A leucine on a loop of the target, a carbohydrate-binding domain-containing protein from Eubacteriales, lay against the second helix of a 92-residue minibinder. All structures and effects on binding described here were computed, not measured.

Target sequence: MYVPITKYPWGGSFCPEAFAEAKLTGSGLKFRLWCCEKHPRVTMTKPNSLVCLDSCLEVFLNPYPDFTRDYLNFEMNAAGTLLLQKGPDRAHRSFVNLAVPHYPQVRAWQLPDVWGVEMEVPFAFLQQIYGPAAPALPQNPVGNFYQCSGPPQEHYACWSSPHSPHPDFHRPDAFREIPFSR

Starting binder: MDEKYKELFKEFYANPEYVQQWVEDVDSNKSEYESEEQIEIVKDFIYELFKALAKDPEKDMYDFVDKYVEENGLDDSDKKQADKIVIKLFMA

Structure prediction before any mutation:
């Protein structure tokens, strides 16, 4: 089962459709996202570079909403480049250290009319970055899915629409329970 | 805002490599700008914005644009490009 990333609360003239699928596995949370965009922009190739300036598929995830306000933002382009930060809001984010064991790996693919990414977030990784006081496994994870691109056809799509007058993806108030399949 | 996060945010925006990525993105999108002069205006704006945010991470970025445009005699087209940078920063 997949969910649409098709809401454009800030409008625009180029509004490609994107989709997200979330699966609970024995070892982690697996995400598969794709966007019906023919020529994705790809310029960022270094981990933690400004991927959101490319054609970008994004997962915002709080795996423990009753334990913490800290969410993860995973931002990925069609080269499989990953930006990953953790924090309670835009102003208080830190990059997740690349040396953390079980760091998520991204696989990307591109076809003529669609591009996509796959990523698994291991439970062991979550345990490392949220620490021993956090639950052993994710508990009713919440989050959002986004799709965006920089020029020439800037667009900002959401699964759940933030109530912001300007484009803003760092909106935990718009997070929803992520529908994981098994 | 927790003081610990204020210091982290200042460091994050003051990081030269991070600022340079934003500047390099302008060069990657030259066709979106009216002229080489506008490209340089936007690059200067990026540097000044990040310097201001390093000093005060809670600064109102849209207010910064308005004052910057007025102080530097920039036109509506320049303001539009500066506003786009602020929007992208809200997305990053």
């Amino acid at each position: 089962m997949y969910v649409p990333i098709t809401k454009y609360p800030w409008g625009g003239s180029f509004c490609p459709e994107a989709f997200a699928e979330a699966k609970l596995t024995g070892s982690g949370l697996k995400f598969r996202l794709w966007c019906c965009e023919k020529h994705p922009r790809v310029t960022m190739t270094k981990p933690n570079s400004l991927v959101c300036l490319d054609s970008c598929l994004e997962v915002f995830l709080n795996p423990y909403p009753d334990f913490t306000r800290d969410y993860l933002n995973f931002e990925m382009n069609a080269a499989g480049t990953l930006l990953l930060q953790k924090g309670p809001d835009r102003a208080h984010r830190s990059f997740v250290n690349l040396a953390v064991p079980h760091y998520p790996q991204v696989r990307a693919w591109q076809l003529p009319d669609v591009w996509g990414v796959e990523m698994e977030v291991p439970f062991a990784f979550l345990q490392q970055i949220y620490g021993p006081a956090a639950p052993a496994l994710p508990q009713n994870p919440v989050g959002n899915f986004y799709q965006c691109s920089g020029p020439p056809q800037e667009h900002y799509a959401c699964w759940s629409s933030p109530h912001s007058p300007h484009p803003d993806f760092h909106r935990p108030d718009a997070f929803r329970e992520i529908p994981f399949s098994r | 805002m927790d003081e610990k996060y204020k210091e982290l945010f200042k460091e994050f925006y003051a990081n030269p490599e991070y600022v340079q990525q934003w500047v390099e993105d302008v060069d990657s999108n030259k066709s979106e700008y009216e002229s080489e002069e506008q490209i340089e205006i936007v690059k200067d704006f990026i540097y000044e914005l990040f310097k201001a945010l390093a000093k005060d991470p809670e600064k109102d970025m849209y207010d910064f644009v308005d004052k910057y445009v007025e102080e530097n005699g920039l036109d509506d087209s320049d303001k539009k490009q500066a506003d786009k940078i602020v929007i992208k920063l809200f997305m990053a």

That leucine, Leu50, met binder Tyr18, Gln21 and Trp22, while the binder's fifth helix rested on target Tyr156 and the Pro167–Phe169 loop. Each round made replacements in the parent sequence, the best design up to then.

## Round 1: F90I

Binder Phe90, in helix 5, lay against target Arg90 and Asp168, its backbone hydrogen-bonded to the arginine. Put simply, F90I was predicted to make the binder stick less tightly. No reliable pose emerged to explain why.

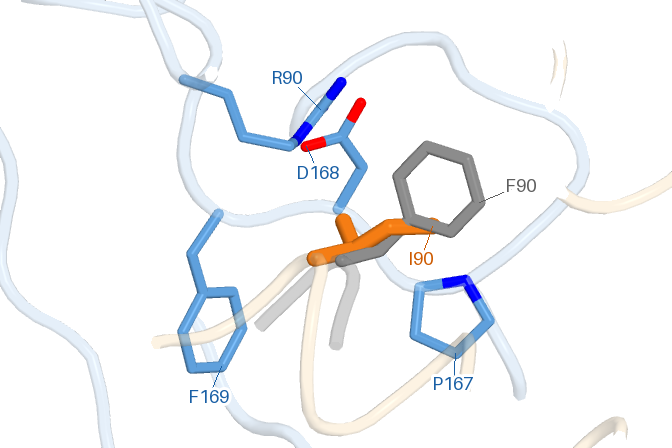
F90I near target Arg90 and Asp168, with the old side chain gray, the new one orange and target residues blue. Each close-up shows one of several predicted models, with close polar atoms joined by dashes; the text follows the consensus of the predictions, so the two can differ.

## Round 2: D25Y

Binder Asp25, in helix 2, touched target Leu53. The D25Y variant was predicted to gain a great deal of affinity and became the parent sequence. Tyr25 reached target Arg41 and Pro151 as well as Leu53, probably covering surface that the short aspartate could not. Binder Phe12 also came against target Leu50.

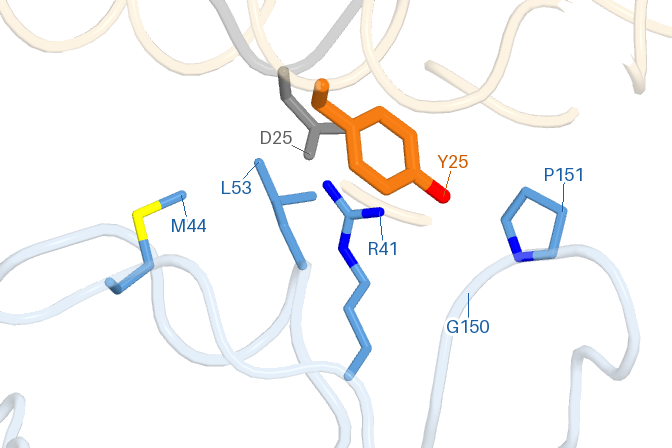
D25Y among target Arg41, Leu53 and Pro151.

## Round 3: F9M/M91N

Binder Phe9, in helix 1, had no steady partner, while Met91, in helix 5, touched target Tyr156 and Pro167–Phe169. When F9M/M91N was introduced, modelled binding was essentially unchanged. Met9 met target Ala91, His92 and Arg93, and Asn91 hydrogen-bonded to the Pro167–Phe169 backbone, but these contacts brought no net benefit.

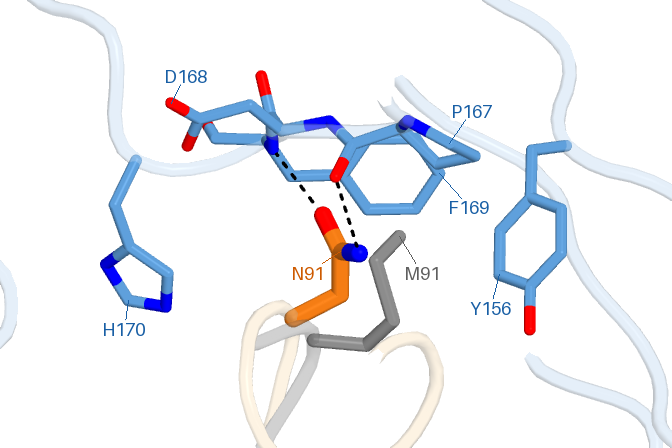
M91N beside target Tyr156 and Pro167–His170.

## Round 4: Y13E/Y62N

Binder Tyr13, in helix 1, made no lasting target contact; Tyr62, in helix 4, leaned on target His166. The pair made the binder stick far less tightly in the prediction. Asn62 hydrogen-bonded to His166, but the pose shifted, costing binder Phe12 its contacts and Glu17 its salt bridge to target Lys46. Either tyrosine may have supported the binder's shape.

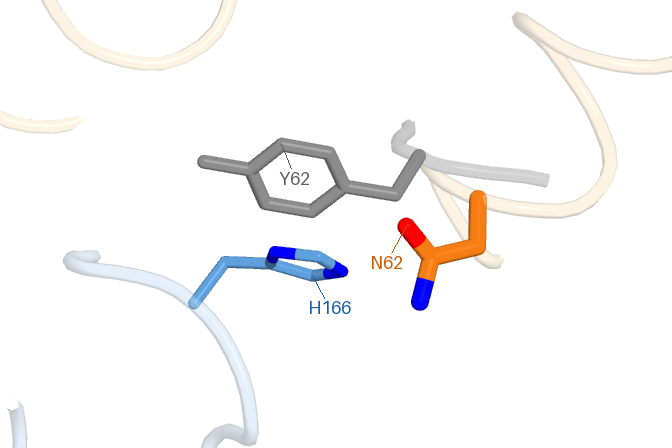
Y62N at target His166, with the old binder laid onto the new pose.

## Round 5: M91N

Binder Met91, against target Tyr156 and Pro167–Phe169, was now replaced alone. The variant was expected to keep roughly the parent's affinity and was not retained. Asn91 left Tyr156 and hydrogen-bonded to the loop backbone, apparently an even trade of nonpolar for polar contact.

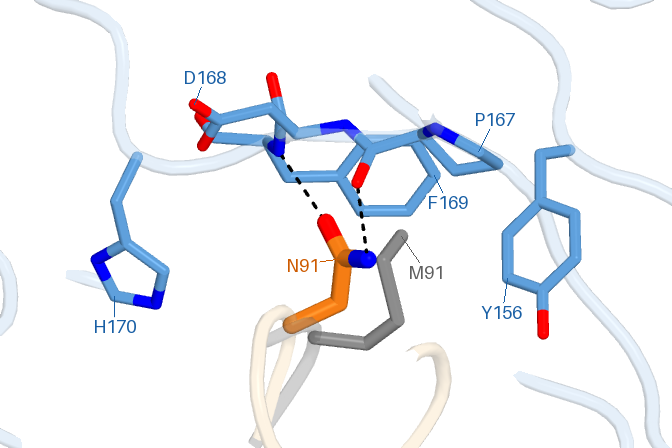
M91N alone, with target Tyr156 and Pro167–His170.

## Round 6: Y5F/I87V

Binder Tyr5, in helix 1, touched target Ala91, and Ile87, in helix 5, touched target Tyr156 and Pro167. With Y5F/I87V, computed binding weakened. Phe5 moved to target His92 and Val87 kept its partners, but binder Tyr25 lost target Arg41 and Pro151. That loosening may explain the result, though neither replacement could be singled out.

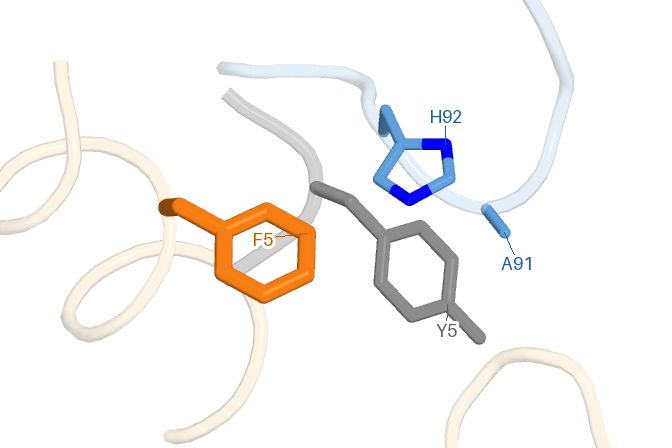
Y5F near target Ala91 and His92, with the old binder laid onto the new pose.

## Round 7: Y5V/E32I

Binder Tyr5 sat on target Ala91, and Glu32, in helix 2, on target Pro151 and Pro152. Y5V/E32I was predicted to loosen the binder's hold. Val5 seemed too short to reach the target, Ile32 kept only Pro151, and binder Tyr25 lost target Arg41.

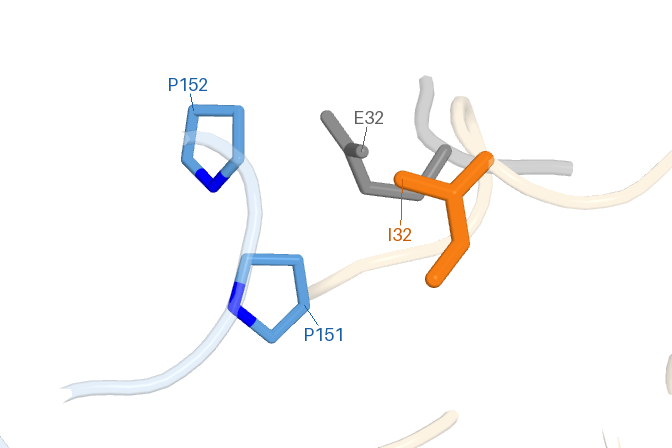
E32I beside target Pro151 and Pro152.

## Round 8: D2H/E32I

Binder Asp2, in the N-terminal loop, only grazed target His92, while Glu32 lay on the same two prolines. This variant was expected to lose affinity. His2 found no stable partner, and the contacts with target Pro152 and Arg41 vanished again. The shared E32I was the likely cause, although it was never tested alone.

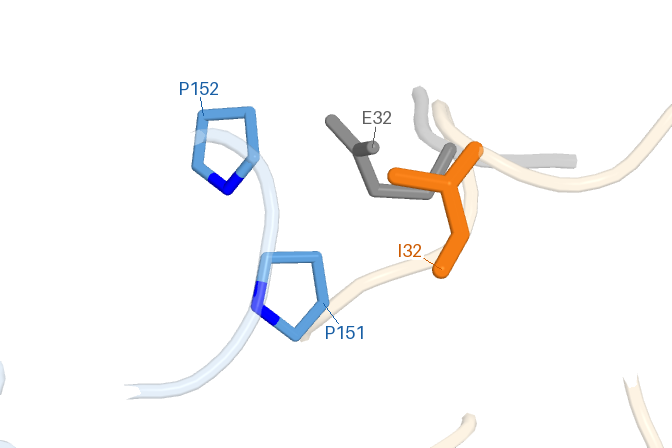
E32I, in the D2H/E32I variant, with target Pro151 and Pro152.

## Round 9: W22M/M91N

Binder Trp22, in helix 2, covered target Leu50 and Leu53; Met91 met target Tyr156 and Pro167–Phe169. When both were replaced, predicted binding improved, giving a new parent sequence. Met22 kept both leucines, and Asn91 hydrogen-bonded to the backbone of Pro167 and Phe169. Since M91N alone had been neutral, W22M probably helped, by itself or in combination, perhaps because flexible methionine fitted the leucines better.

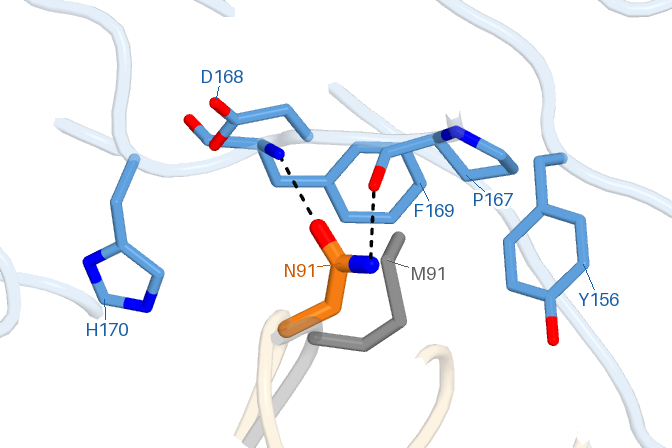
M91N, in the W22M/M91N variant, near target Tyr156 and Pro167–His170.

## Round 10: Y18Q/I87V

Binder Tyr18, in helix 2, hydrogen-bonded to the target's Asn48 backbone and touched its Leu50 and Phe95; Ile87 met target Tyr156 and Pro167. Put simply, Y18Q/I87V made the modelled binder stick less tightly. Val87 held its contacts, but Gln18 kept only Leu50, suggesting that the ring and hydroxyl were missed. Binder Lys84 also lost its salt bridge to target Glu154.

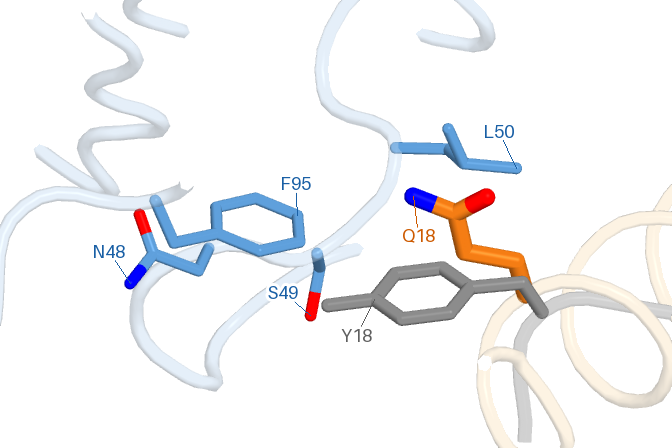
Y18Q among target Asn48, Leu50 and Phe95.

## Round 11: Y25E/N29Y

In helix 2, binder Tyr25 spanned target Arg41, Leu53 and Pro151, while Asn29 hydrogen-bonded to Arg41 and touched Pro151. The variant was predicted to lose affinity. Glu25 formed a salt bridge with Arg41 and Tyr29 reached target Pro152, but binder Ser28 lost its bond to Arg41. An exposed charge pair may have been a poor substitute for the ring at 25.

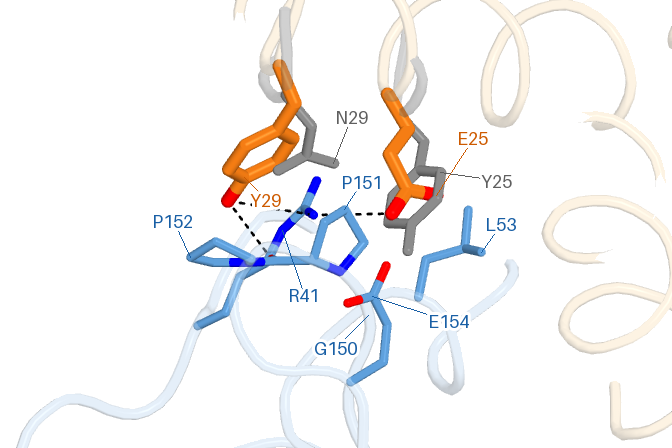
Y25E/N29Y around target Arg41, Leu53, Pro151 and Pro152.

## Round 12: Y18L/N29Q

Binder Tyr18 engaged target Asn48, Leu50 and Phe95, and Asn29 engaged target Arg41 and Pro151. Introducing Y18L/N29Q weakened computed binding. Leu18 retained only Leu50, and Gln29 traded its Arg41 hydrogen bond for one to the Pro151 backbone. Losing tyrosine's reach at 18 was again a plausible cause.

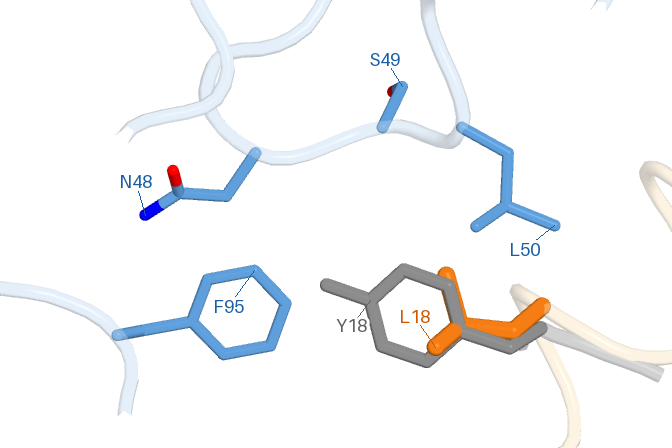
Y18L among target Asn48, Leu50 and Phe95.

## Round 13: L8G/F9M

In helix 1, binder Leu8 touched target Ser94, and Phe9 now touched target Ala91. L8G/F9M was predicted to make the binder stick more tightly and was carried forward. Gly8 only brushed the target, while Met9 lay along target Ala91–Arg93 with a backbone-to-backbone hydrogen bond to Arg93. Binder Tyr5 gained target Asp70 and Lys86. F9M had brought no gain in round 3, so removing the leucine may have let the helix settle closer.

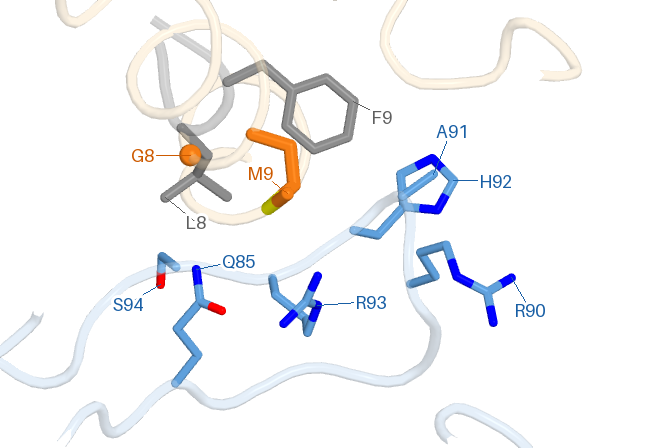
L8G/F9M along target Arg90–Ser94.

## Round 14: M9L/N91L

Binder Met9 lay along target Ala91–Arg93, and Asn91 bonded to the backbone of target Pro167 and Phe169. The variant was expected to lose affinity. Leu9 kept only Ala91, and Leu91 gained target Tyr156 but gave up the hydrogen bonds. Branched leucine perhaps fitted position 9 poorly, though either replacement could have been responsible.

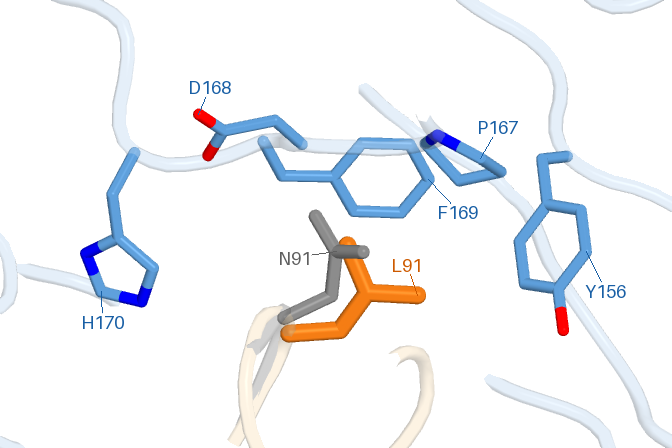
N91L beside target Tyr156 and Pro167–His170.

## Round 15: Y62F/I87T

Binder Tyr62 rested on target His166, and Ile87 on target Tyr156 and Pro167. With Y62F/I87T, predicted binding was essentially unchanged, and the parent sequence stayed. Both new residues kept those partners, suggesting that the hydroxyl at 62 was dispensable and that similarly branched threonine could serve at 87.

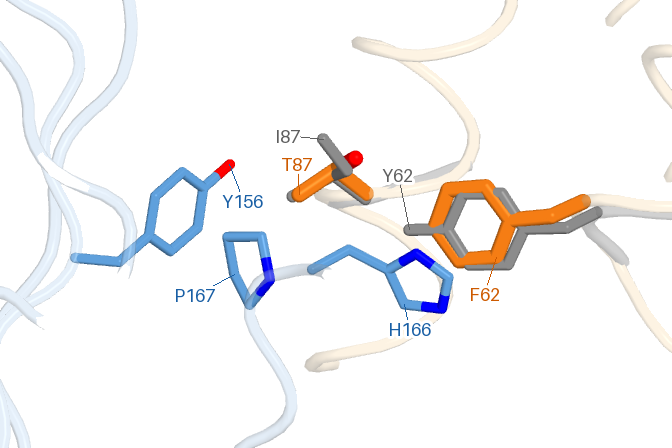
Y62F/I87T with target Tyr156, His166 and Pro167.

## Round 16: F90Q/N91I

Binder Phe90 touched target Arg90, His166 and Asp168, while Asn91 bonded to the target's Pro167–Phe169 loop. F90Q/N91I left the modelled binder sticking much as before and was not kept. Gln90 retained only Arg90, but Ile91 reached target Cys52, Cys148 and Tyr156, so wider nonpolar contact may have offset the losses.

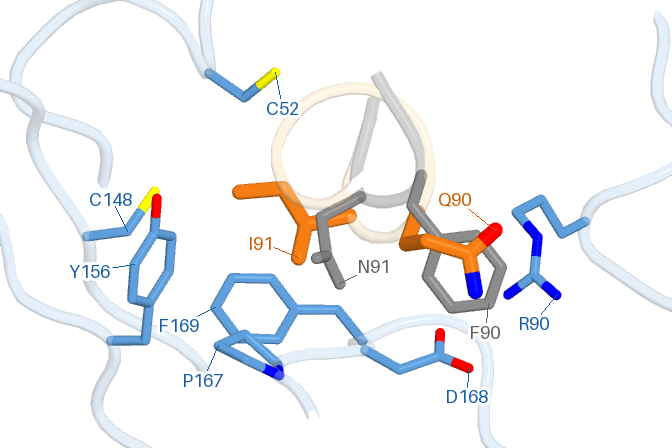
F90Q/N91I among target Cys52, Arg90, Cys148, Tyr156 and Pro167–Phe169.

## Round 17: A92E

The binder's C-terminal Ala92 hydrogen-bonded through its backbone to target Arg93 and His170. The A92E variant was predicted to keep about the same affinity, so the parent sequence stood. Glu92 added a salt bridge to Arg93 but approached target Glu75, and attraction and repulsion may have cancelled.

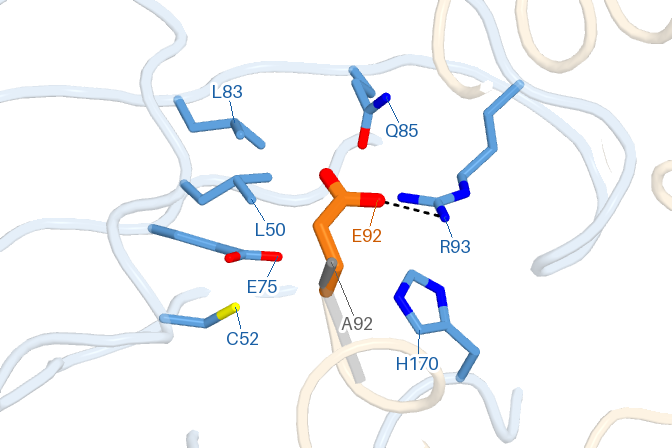
A92E near target Cys52, Glu75, Arg93 and His170.

## The resulting design

The best design carried L8G/F9M/W22M/D25Y/M91N and was predicted to bind far better than the start.

Final binder: MDEKYKEGMKEFYANPEYVQQMVEYVDSNKSEYESEEQIEIVKDFIYELFKALAKDPEKDMYDFVDKYVEENGLDDSDKKQADKIVIKLFNA

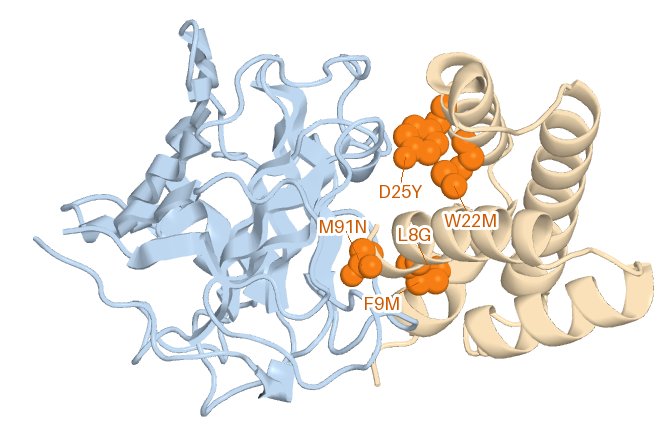
The final complex, with the target pale blue, the binder pale orange and side chains that differ from the start as orange spheres.

The predictions favored, most clearly, tyrosine at binder position 25, spanning target Arg41, Leu53 and Pro151. Around target Leu50 they favored binder Tyr18 and Met22, and against the target's Ala91–Ser94 loop, the binder pair Gly8 and Met9, supported by Tyr5. Helix 5 was more tolerant: position 91 accepted methionine for packing or asparagine for hydrogen bonds, and a terminal charge added nothing.

The predictions argued against isoleucine at binder position 90 and, on the evidence of paired replacements only, against isoleucine at 32, valine at 87, M9L/N91L, and removing Tyr5, Tyr18 or Tyr25. Above all, they disfavored exchanging binder Tyr13 and Tyr62 together for smaller polar residues.